# Designing a nanobody against gluconolactonase

The target is gluconolactonase from Zymomonas mobilis. The site consists mostly of loops, mixing charged and aromatic side chains.

Target sequence: NGSTIGKITKFSPRLDAILDVSTPIEVIASDIQWSEGPVWVKNGNFLLFSDPPANIMRKWTPDAGVSIFLKPSGHAEPIPAGQFREPGSNGMKVGPDGKIWVADSGTRAIMKVDPVTRQRSVVVDNYKGKRFNSPNDLFFSKSGAVYFTDPPYGLTNLDESDIKEMNYNGVFRLSPDGRLDLIEAGLSRPNGLALSPDETKLYVSNSDRASPNIWVYSLDSNGLPTSRTLLRNFRKEYFDQGLAGLPDGMNIDKQGNLFASAPGGIYIFAPDGECLGLISGNPGQPLSNCCFGEKGQTLFISASHNVVRVRTKTFG

Starting nanobody: QVQLQESGGGLVQPGSSLRLSCAASGFTFSNYWMHWVRQAPGKGPEWVSVISYSGSNKYYATSVKGRFSISRDNPSKTLYLQMNSLRPEDSAVYYCARESGYDRYEKGTYYFDYRGQGTQVTVSS

The two are predicted to dock like this:
């Protein structure tokens, strides 16, 4: 539509290889209840994104704008009274099979969707006989393994939900042959995640204001964590500066630069951990997740009631 | 100065309908997502419904979906809530509220920087 929001702040001259700070943050969709989980579908050249509280998966193209792709996107209607605060789909990625893999908060599963027929099927919905809480985000390895997070955000009362079966909020890895590993059980609010291009690191955000961290896990040759270190704590940004958001979704470019949601917007970290810049919405407007699309030089960002895009010099 | 004034509440029997209105002034009404929130005695506020600034998208709490309808008229700066098939549990003071943010991470609730004084809806029994 032509309107813009926010601003881009440079913290390091190294940002200049990634994007121009004068690049507009362009609004491409409005009137969304809450945008989340954008994914670019190369085969067909369109953006999908979730609206989890609305229980809708939406589609955007430049010529047609926004339309409904799936309704319901998550839990089948009618929604059980009092059980779900976000019954819809959330994080999404195109899988190695060409289907849309979905962290489906309302169905409490990793689901997949055929992008042509729009038929949904369950990939995995439990670990050792206990149902997942409400999966939130996911990321594929090159081998086709999928890492995903299982915080309680889809459930009414969160950790105190009457239907929650696990006493933790897990990070899981599902291998291509179907083996499911619980790789981290100690985070209070695991949310976004991404792999470094060489897959030696897994980044995981924790969306808890008491511990608003982005963690980096070293991975062994089997894709399992061996240690972790803190990339960044955002307590100052959240409490002292009052910036909107908490550590949330993330994505990575081909050079290993991490684009990560946190209080204030999307932060850009170099592979060595240096913070290079920040893409911010309007005051009070969180930027919750992002994906690269088009020919790899467009960063699509979920921005509460909006979806926005930023042109980059780097390739996703 | 931002003002929101609700009206249209009253005492009705179960199964009845009511239409609430909210007159807005002191701000550019068409720039804001607007909400209805209700509060019963001794309980915390309960989000009811939201309408986008253009009016094209409308969302409802599960407790009222299919029975309540939100609308707005931007030229007259008025927000509406049509309440059908009223039940005793709908009894509350109803407030219109201007959205200032959304706390997805804690309670999944909207923040409001202004709300009106409210209008009482009582469904008899």
């Amino acid at each position: 539509n032509g309107s813009t929001i926010g601003k881009i702040t440079k913290f390091s001259p190294r940002l200049d290889a990634i994007l121009d700070v004068s690049t507009p943050i362009e609004v491409i969709a409005s009137d969304i209840q809450w945008s989340e989980g954008p994914v670019w579908v190369k085969n067909g050249n369109f953006l999908l994104f979730s609206d989890p509280p609305a229980n809708i998966m939406r589609k955007w193209t430049p010529d047609a704008g926004v339309s409904i792709f799936l309704k319901p996107s998550g839990h089948a209607e009618p929604i059980p009274a009092g059980q779900f605060r976000e019954p819809g789909s959330n994080g999404m990625k195109v899988g190695p099979d060409g289907k849309i893999w979905v962290a489906d908060s309302g169905t409490r599963a990793i689901m997949k969707v055929d992008p042509v027929t729009r038929q949904r099927s369950v990939v995995v919905d439990n670990y050792k006989g206990k149902r997942f809480n409400s999966p939130n985000d996911l990321f594929f390895s090159k081998s086709g393994a999928v890492y995903f997070t299982d915080p309680p955000y889809g459930l009414t009362n969160l950790d105190e939900s009457d239907i929650k079966e696990m006493n933790y909020n897990g990070v899981f890895r599902l291998s291509p042959d179907g083996r499911l590993d619980l790789i981290e059980a100690g985070l209070s609010r695991p949310n976004g995640l991404a792999l470094s291009p060489d897959e030696t690191k897994l980044y995981v955000s924790n969306s808890d204001r008491a511990s608003p961290n982005i963690w980096v896990y070293s991975l062994d040759s089997n894709g399992l964590p061996t240690s972790r270190t803190l990339l960044r704590n955002f307590r100052k940004e959240y409490f002292d500066q009052g910036l909107a958001g908490l550590p949330d979704g993330m994505n990575i470019d081909k050079q290993g630069n991490l684009f990560a949601s946190a209080p204030g917007g999307i932060y850009i970290f170099a592979p060595d951990g240096e913070c290079l810049g920040l893409i911010s919405g309007n005051p009070g407007q969180p930027l919750s997740n992002c994906c690269f699309g088009e020919k790899g030089q467009t960063l699509f960002i979920s921005a509460s009631h909006n979806v926005v895009r930023v042109r980059t010099k780097t390739f996703g | 100065q931002v003002q929101l004034q609700e009206s249209g509440g009253g005492l009705v029997q179960p199964g009845s309908s009511l239409r609430l209105s909210c007159a807005a002034s002191g701000f550019t009404f068409s720039n804001y997502w607007m909400h209805w929130v209700r509060q019963a005695p001794g309980k915390g506020p309960e989000w009811v419904s939201v309408i986008s600034y253009s009016g094209s998208n409308k969302y409802y709490a599960t407790s009222v979906k299919g029975r309540f309808s939100i609308s707005r008229d931007n030229p007259s700066k008025t927000l509406y809530l049509q309440m059908n098939s009223l039940r005793p549990e709908d009894s509350a003071v109803y407030y219109c509220a201007r959205e200032s943010g959304y706390d997805r991470y804690e309670k999944g609730t909207y923040y409001f920087d202004y709300r009106g004084q409210g209008t009482q809806v009582t469904v008899s029994s």

All structures and binding effects here are predicted by computation, not measured. Numbering is sequential along each chain, with no antibody scheme, and residues are the binder's unless marked as the target's. Each candidate modifies the reference, the best design so far.

## Y to F at position 59, K to Q at position 107

Problem: In CDR2, Y59 lies against target Q33 and A54 and hydrogen-bonds to target R58. In CDR3, K107 grazes target R85. Do the hydroxyl and charge matter?

Solution: Predicted affinity is essentially unchanged, and the reference stays. F59 keeps the packing without the hydrogen bond, suggesting that bond contributes little.

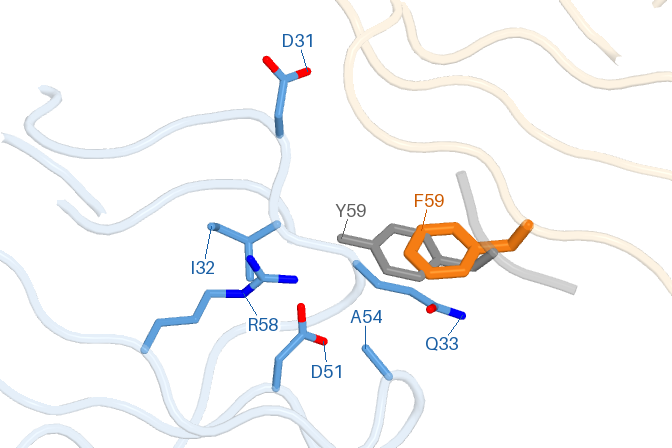
Y to F at position 59 near target Q33, A54 and R58, with the old side chain gray, the new orange and the target blue. Throughout, dashed lines are the polar contacts of just the one model drawn; the discussion ignores those that don't recur across predictions.

## S to R at position 52, R to Y at 104, Y to D at 105, E to V at 106

Problem: In CDR2, S52 hydrogen-bonds to target D31. In CDR3, R104 forms salt bridges with target E36, E86 and D248, Y105 hydrogen-bonds to target D248, and E106 pairs with target R209. Can these charges be rearranged?

Solution: The candidate is predicted to bind far worse and is dropped. It has no reliable placement, though removing arginine from three acidic partners is plausibly costly.

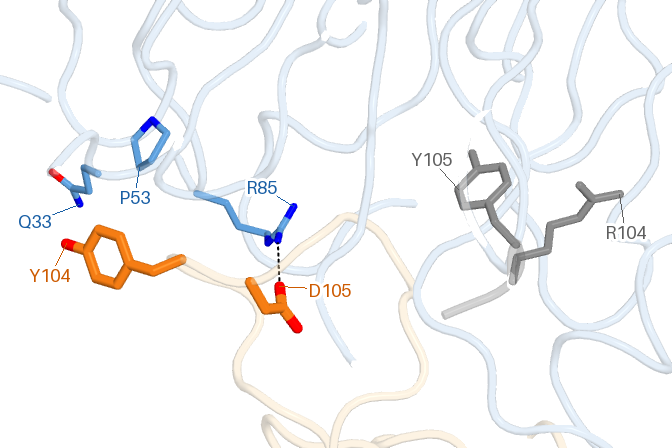
R to Y at position 104 and Y to D at 105, old binder overlaid on the new pose, near target Q33, P53 and R85.

## S to G at position 56, Y to N at 59, Y to W at 102, T to S at 109

Problem: S56 hydrogen-bonds to target D31, and Y59 to target R58. In CDR3, Y102 rests on target W34, while T109 has no steady partner. What happens?

Solution: Predicted affinity rises, making this the reference. N59 hydrogen-bonds to target Q33, and the larger W102 also reaches target P53. Either gain might outweigh the bond lost at G56.

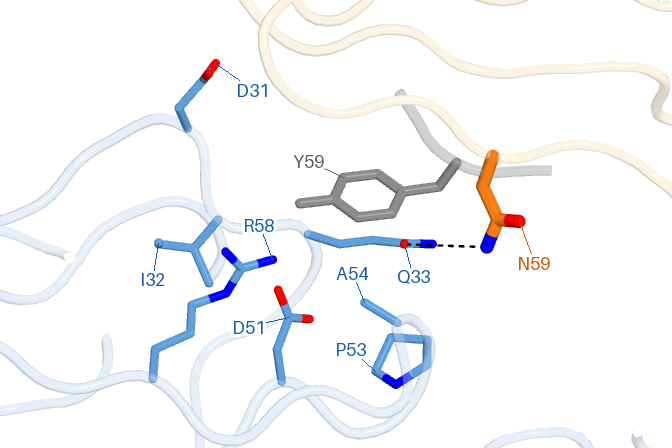
Y to N at position 59, near target Q33, P53 and R58.

## N to S at position 57, Y to T at position 111

Problem: N57 in CDR2 hydrogen-bonds to the target's D31 backbone and R58. Y111 in CDR3 makes no lasting contact. Will smaller side chains serve?

Solution: The pair is predicted to weaken binding and is discarded. S57 touches target D31 but makes neither bond, and Y53 and S54 lose contacts too, suggesting a loosened CDR2.

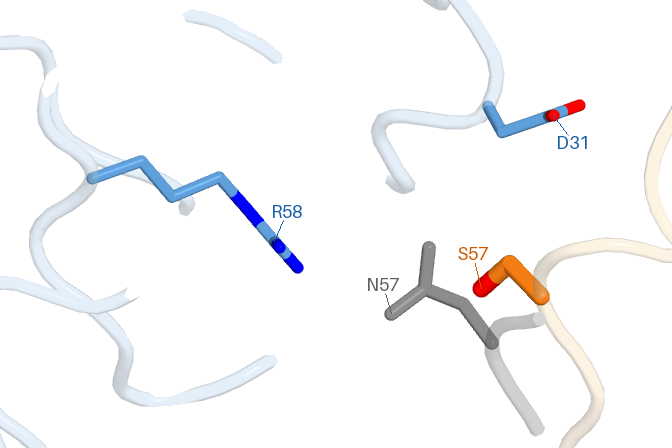
N to S at position 57, beside target D31 and R58.

## W to Y at position 102, K to S at position 107

Problem: W102 contacts target W34 and P53, while K107 now has no steady partner. How does returning to tyrosine fare?

Solution: This candidate is expected to be a stronger binder and becomes the reference. Y102 keeps target W34 and hydrogen-bonds to target E86, so a hydroxyl may suit this spot better than a larger ring. S107, brushing target R85, may also help by removing a nearby positive charge.

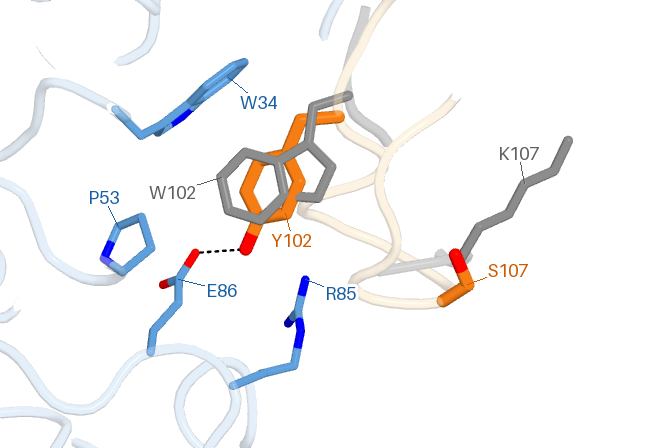
W to Y at position 102 and K to S at 107, near target W34, R85 and E86.

## Y to E at position 102, D to K at 103, R to K at 104

Problem: Y102 and R104 both contact target W34 and E86, and D103 skims target R85. Can glutamate and lysines stand in?

Solution: Predicted affinity falls sharply, so the reference holds. No dependable pose emerges. Lysine may fail to reproduce arginine's several salt bridges, and E102 may repel target E86.

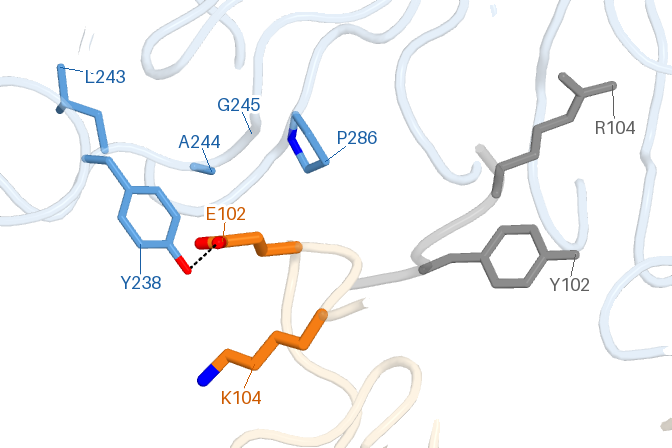
R to K at position 104 and Y to E at 102, old binder overlaid on the new pose, near target Y238 and L243.

## W to Y at position 33, V to L at 50, D to E at 103

Problem: W33 in CDR1 nestles against target D31, I32, Q33 and H305. V50 in CDR2 grazes target Q33, and D103 target R85. Are similar side chains interchangeable here?

Solution: The set is predicted to diminish binding greatly and is rejected. The pose is uncertain, but losing tryptophan's broad surface is a plausible cause.

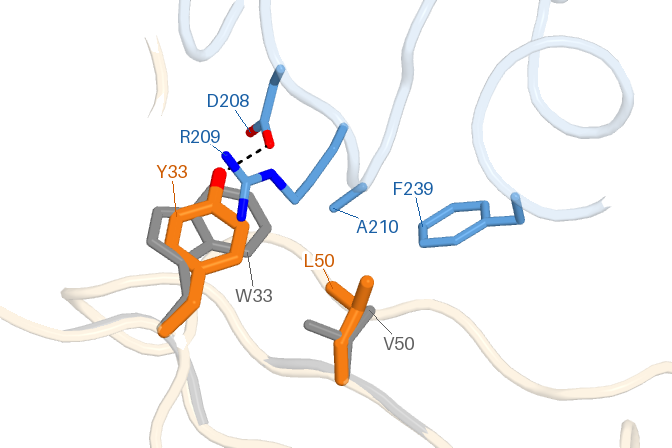
W to Y at position 33 and V to L at 50, old binder overlaid on the new pose, near target R209 and F239.

## G to S at position 56, N to S at 57, K to T at 58, E to D at 106

Problem: G56 brushes target D31, N57 bonds to target D31 and R58, and K58 lacks a steady partner. E106 touches target R209 but lies near the target's acidic D208. What follows?

Solution: The substitutions are predicted to boost binding and are kept. D106 and D103 both form salt bridges with target R209, and the close approach to target D208 disappears. Better charge pairing probably outweighs S57 retaining only the backbone bond to target D31.

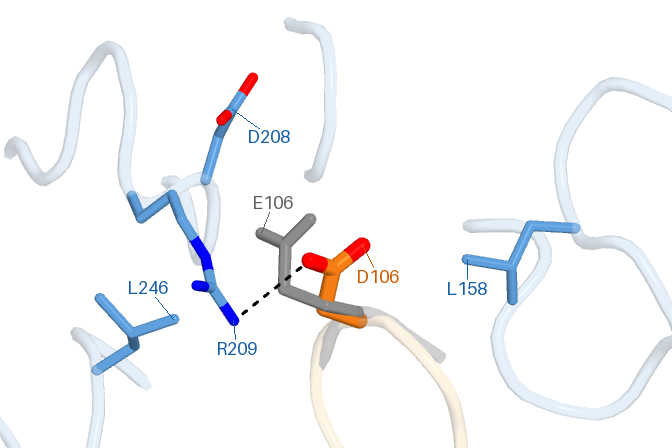
E to D at position 106, beside target D208 and R209.

## S to D at position 57, D to E at position 106

Problem: S57 bonds to the target's D31 backbone, and D106 pairs with target R209. What do an added acid and a longer one do?

Solution: Predicted affinity falls steeply, and neither is kept. D57 gains a salt bridge with target R58 but loses the backbone bond and approaches target D51. E106 nears target D208, and D103 and framework K65 lose salt bridges. Like-charge repulsion likely contributes.

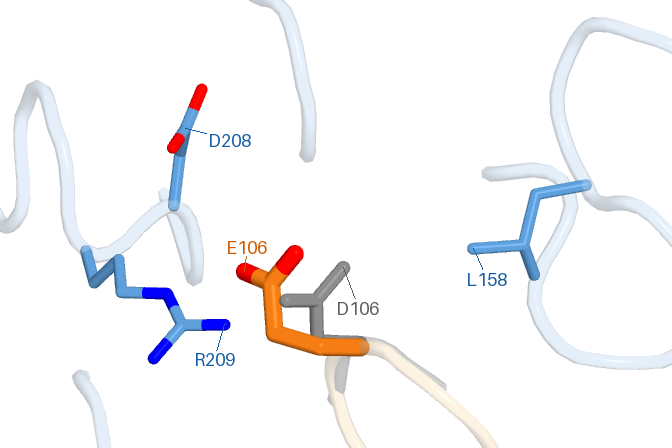
D to E at position 106, beside target D208 and R209.

## S to K at position 52, S to Y at 54, Y to D at 102

Problem: Both CDR2 serines hydrogen-bond to target D31, and Y102 leans on target W34. How does the site respond to added bulk and charge?

Solution: This candidate is expected to be a much weaker binder and is set aside. Without a trustworthy pose, crowding around target D31 and lost aromatic packing remain guesses.

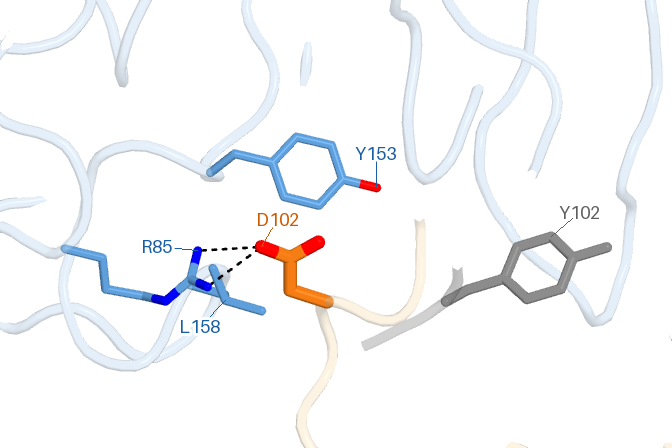
Y to D at position 102, old binder overlaid on the new pose, near target R85, Y153 and L158.

## V to I at position 50, D to E at 106, S to A at 107

Problem: V50 only just reaches target Q33, as S107 does target R85. D106 pairs with target R209. Which way does the balance tip?

Solution: The candidate is predicted to bind better and becomes the reference. The larger I50 settles against target Q33, perhaps offsetting both lost salt bridges to target R209. Since E106 is tolerated here, D57 looks the likelier cause of the earlier drop.

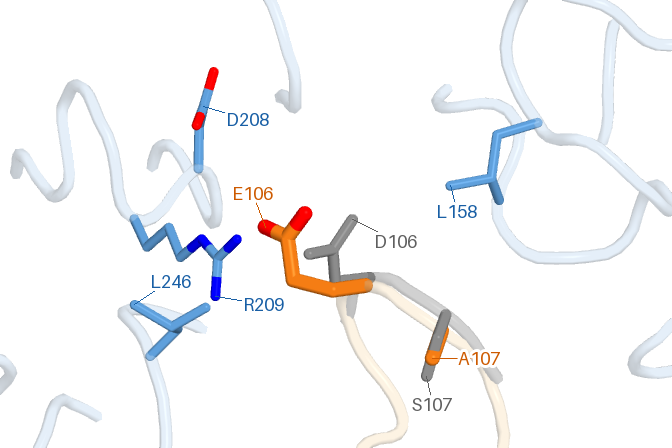
D to E at position 106 and S to A at 107, with target D208 and R209.

## N to S at position 59, Y to M at 105, E to F at 106

Problem: N59 bonds to the target's Q33 and P53 backbone. Y105 fits among target Y153, S207, G245 and L246 and bonds to target D248. E106 touches target R209. Would a greasier CDR3 fit?

Solution: The trio is predicted to weaken binding severely and is dropped. Its placement is unresolved, but methionine lacks both the ring and hydroxyl that probably anchor Y105.

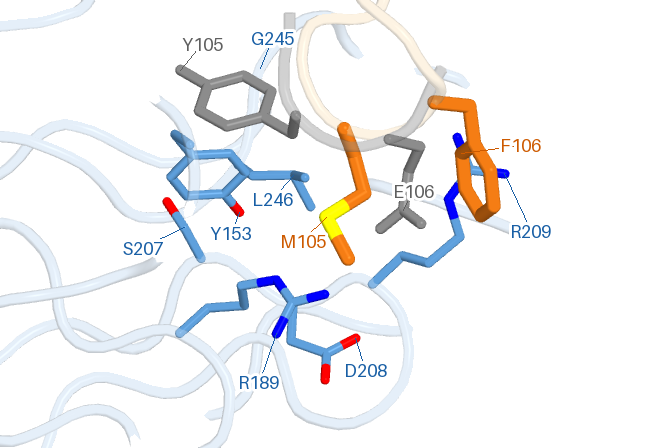
Y to M at position 105 and E to F at 106, near target Y153, R209 and L246.

## S to G at position 54, N to E at 59, R to H at 104, A to W at 107

Problem: S54 bonds to target D31, N59 to target Q33, and R104 to target E36 and E86. A107 skims target R85. What should we expect?

Solution: Predicted affinity falls a long way, leaving the reference in place. No convincing pose appears. Histidine, shorter and mostly neutral, probably serves the acids poorly, though the other substitutions may contribute.

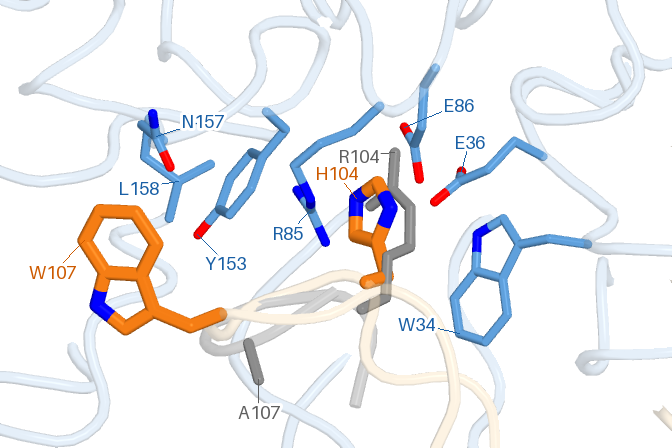
R to H at position 104 and A to W at 107, near target E36, R85 and E86.

## N to S at position 31, T to I at 62, A to S at 107, Y to T at 111

Problem: Framework T62 grazes target I79, A81 and G82, and A107 target R85. N31 in CDR1 and Y111 lack steady partners. Does the periphery matter?

Solution: Predicted affinity rises slightly, and all four carry forward. I62 makes nonpolar contact with target I79 and A81, and Y102 regains its bond to target E86. Either could explain the gain.

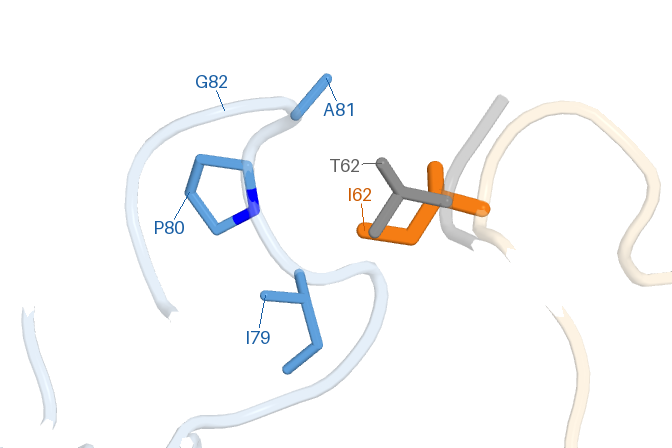
T to I at position 62, near target I79 and A81.

## S to N at position 54, E to N at 99, E to Q at 106

Problem: S54 hydrogen-bonds to target D31, and E99 in CDR3 to target H305. E106 lies against target R209. Can amides take over?

Solution: The candidate is predicted to bind much worse and is discarded. With no credible pose, contacts cannot explain why, although disturbed bonds to target D31 or H305 are possible.

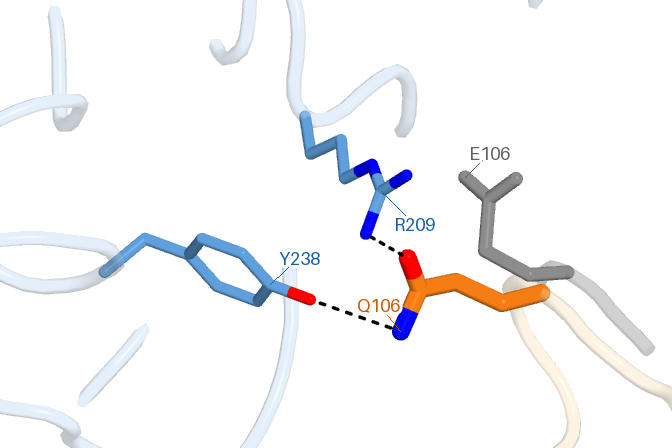
E to Q at position 106, near target R209 and Y238.

## Y to R at position 53, S to Y at 57, I to T at 62, G to S at 101

Problem: Y53 touches target S30 and, like S57, bonds to target D31. I62 contacts target I79 and A81, while G101 in CDR3 has no steady partner. What does relocating a CDR2 tyrosine do?

Solution: The set is predicted to strengthen binding slightly and is kept. Y57 spreads over target D31, Q33 and A54 and hydrogen-bonds to that glutamine, probably compensating for the lighter contacts of R53 and T62.

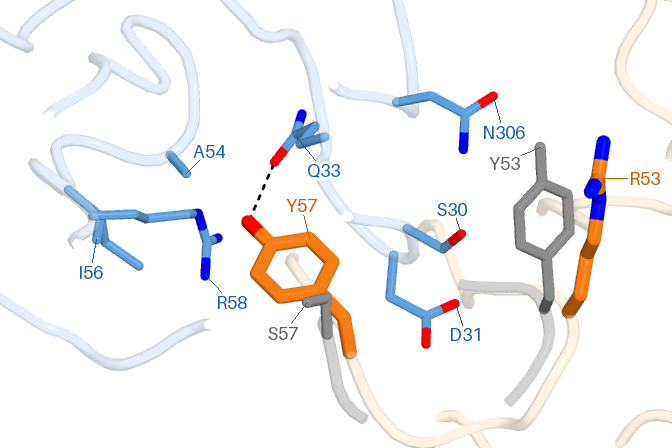
S to Y at position 57 and Y to R at 53, near target D31, Q33 and A54.

## What this target wants

That last candidate is the overall best, predicted to bind far better than the start.

Final sequence: QVQLQESGGGLVQPGSSLRLSCAASGFTFSSYWMHWVRQAPGKGPEWVSIISRSGSYTNYATSVKGRFSISRDNPSKTLYLQMNSLRPEDSAVYYCARESSYDRYESGSYTFDYRGQGTQVTVSS

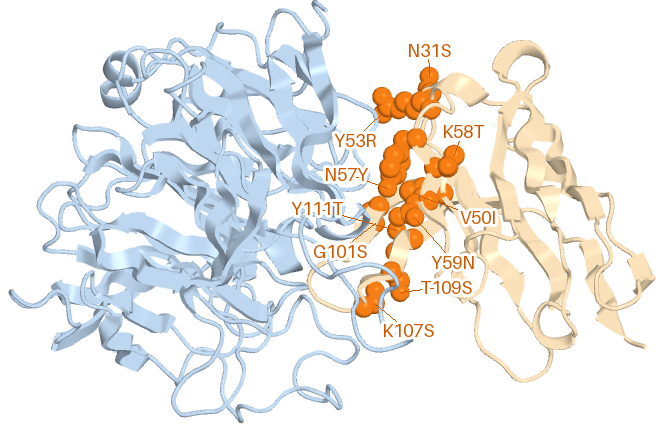
The final complex, target pale blue and binder pale orange, with side chains that differ from the start as orange spheres.

In CDR3, the predictions favor R104 against target E36, E86 and D248, Y105 bonding to target D248, and an aromatic at 102 against target W34. E99 meets target H305, and either acid at 106 can sit beside target R209.

Around target D31 and Q33, they favor the broad W33, small hydrogen-bonding serines at 52 and 54, packing from I50 and Y57, and a polar N59.

They disfavor replacing R104, Y105 or W33, enlarging 52 or 54, and placing acids at 57 or 102. Because substitutions always come in groups, each single-position preference remains an inference.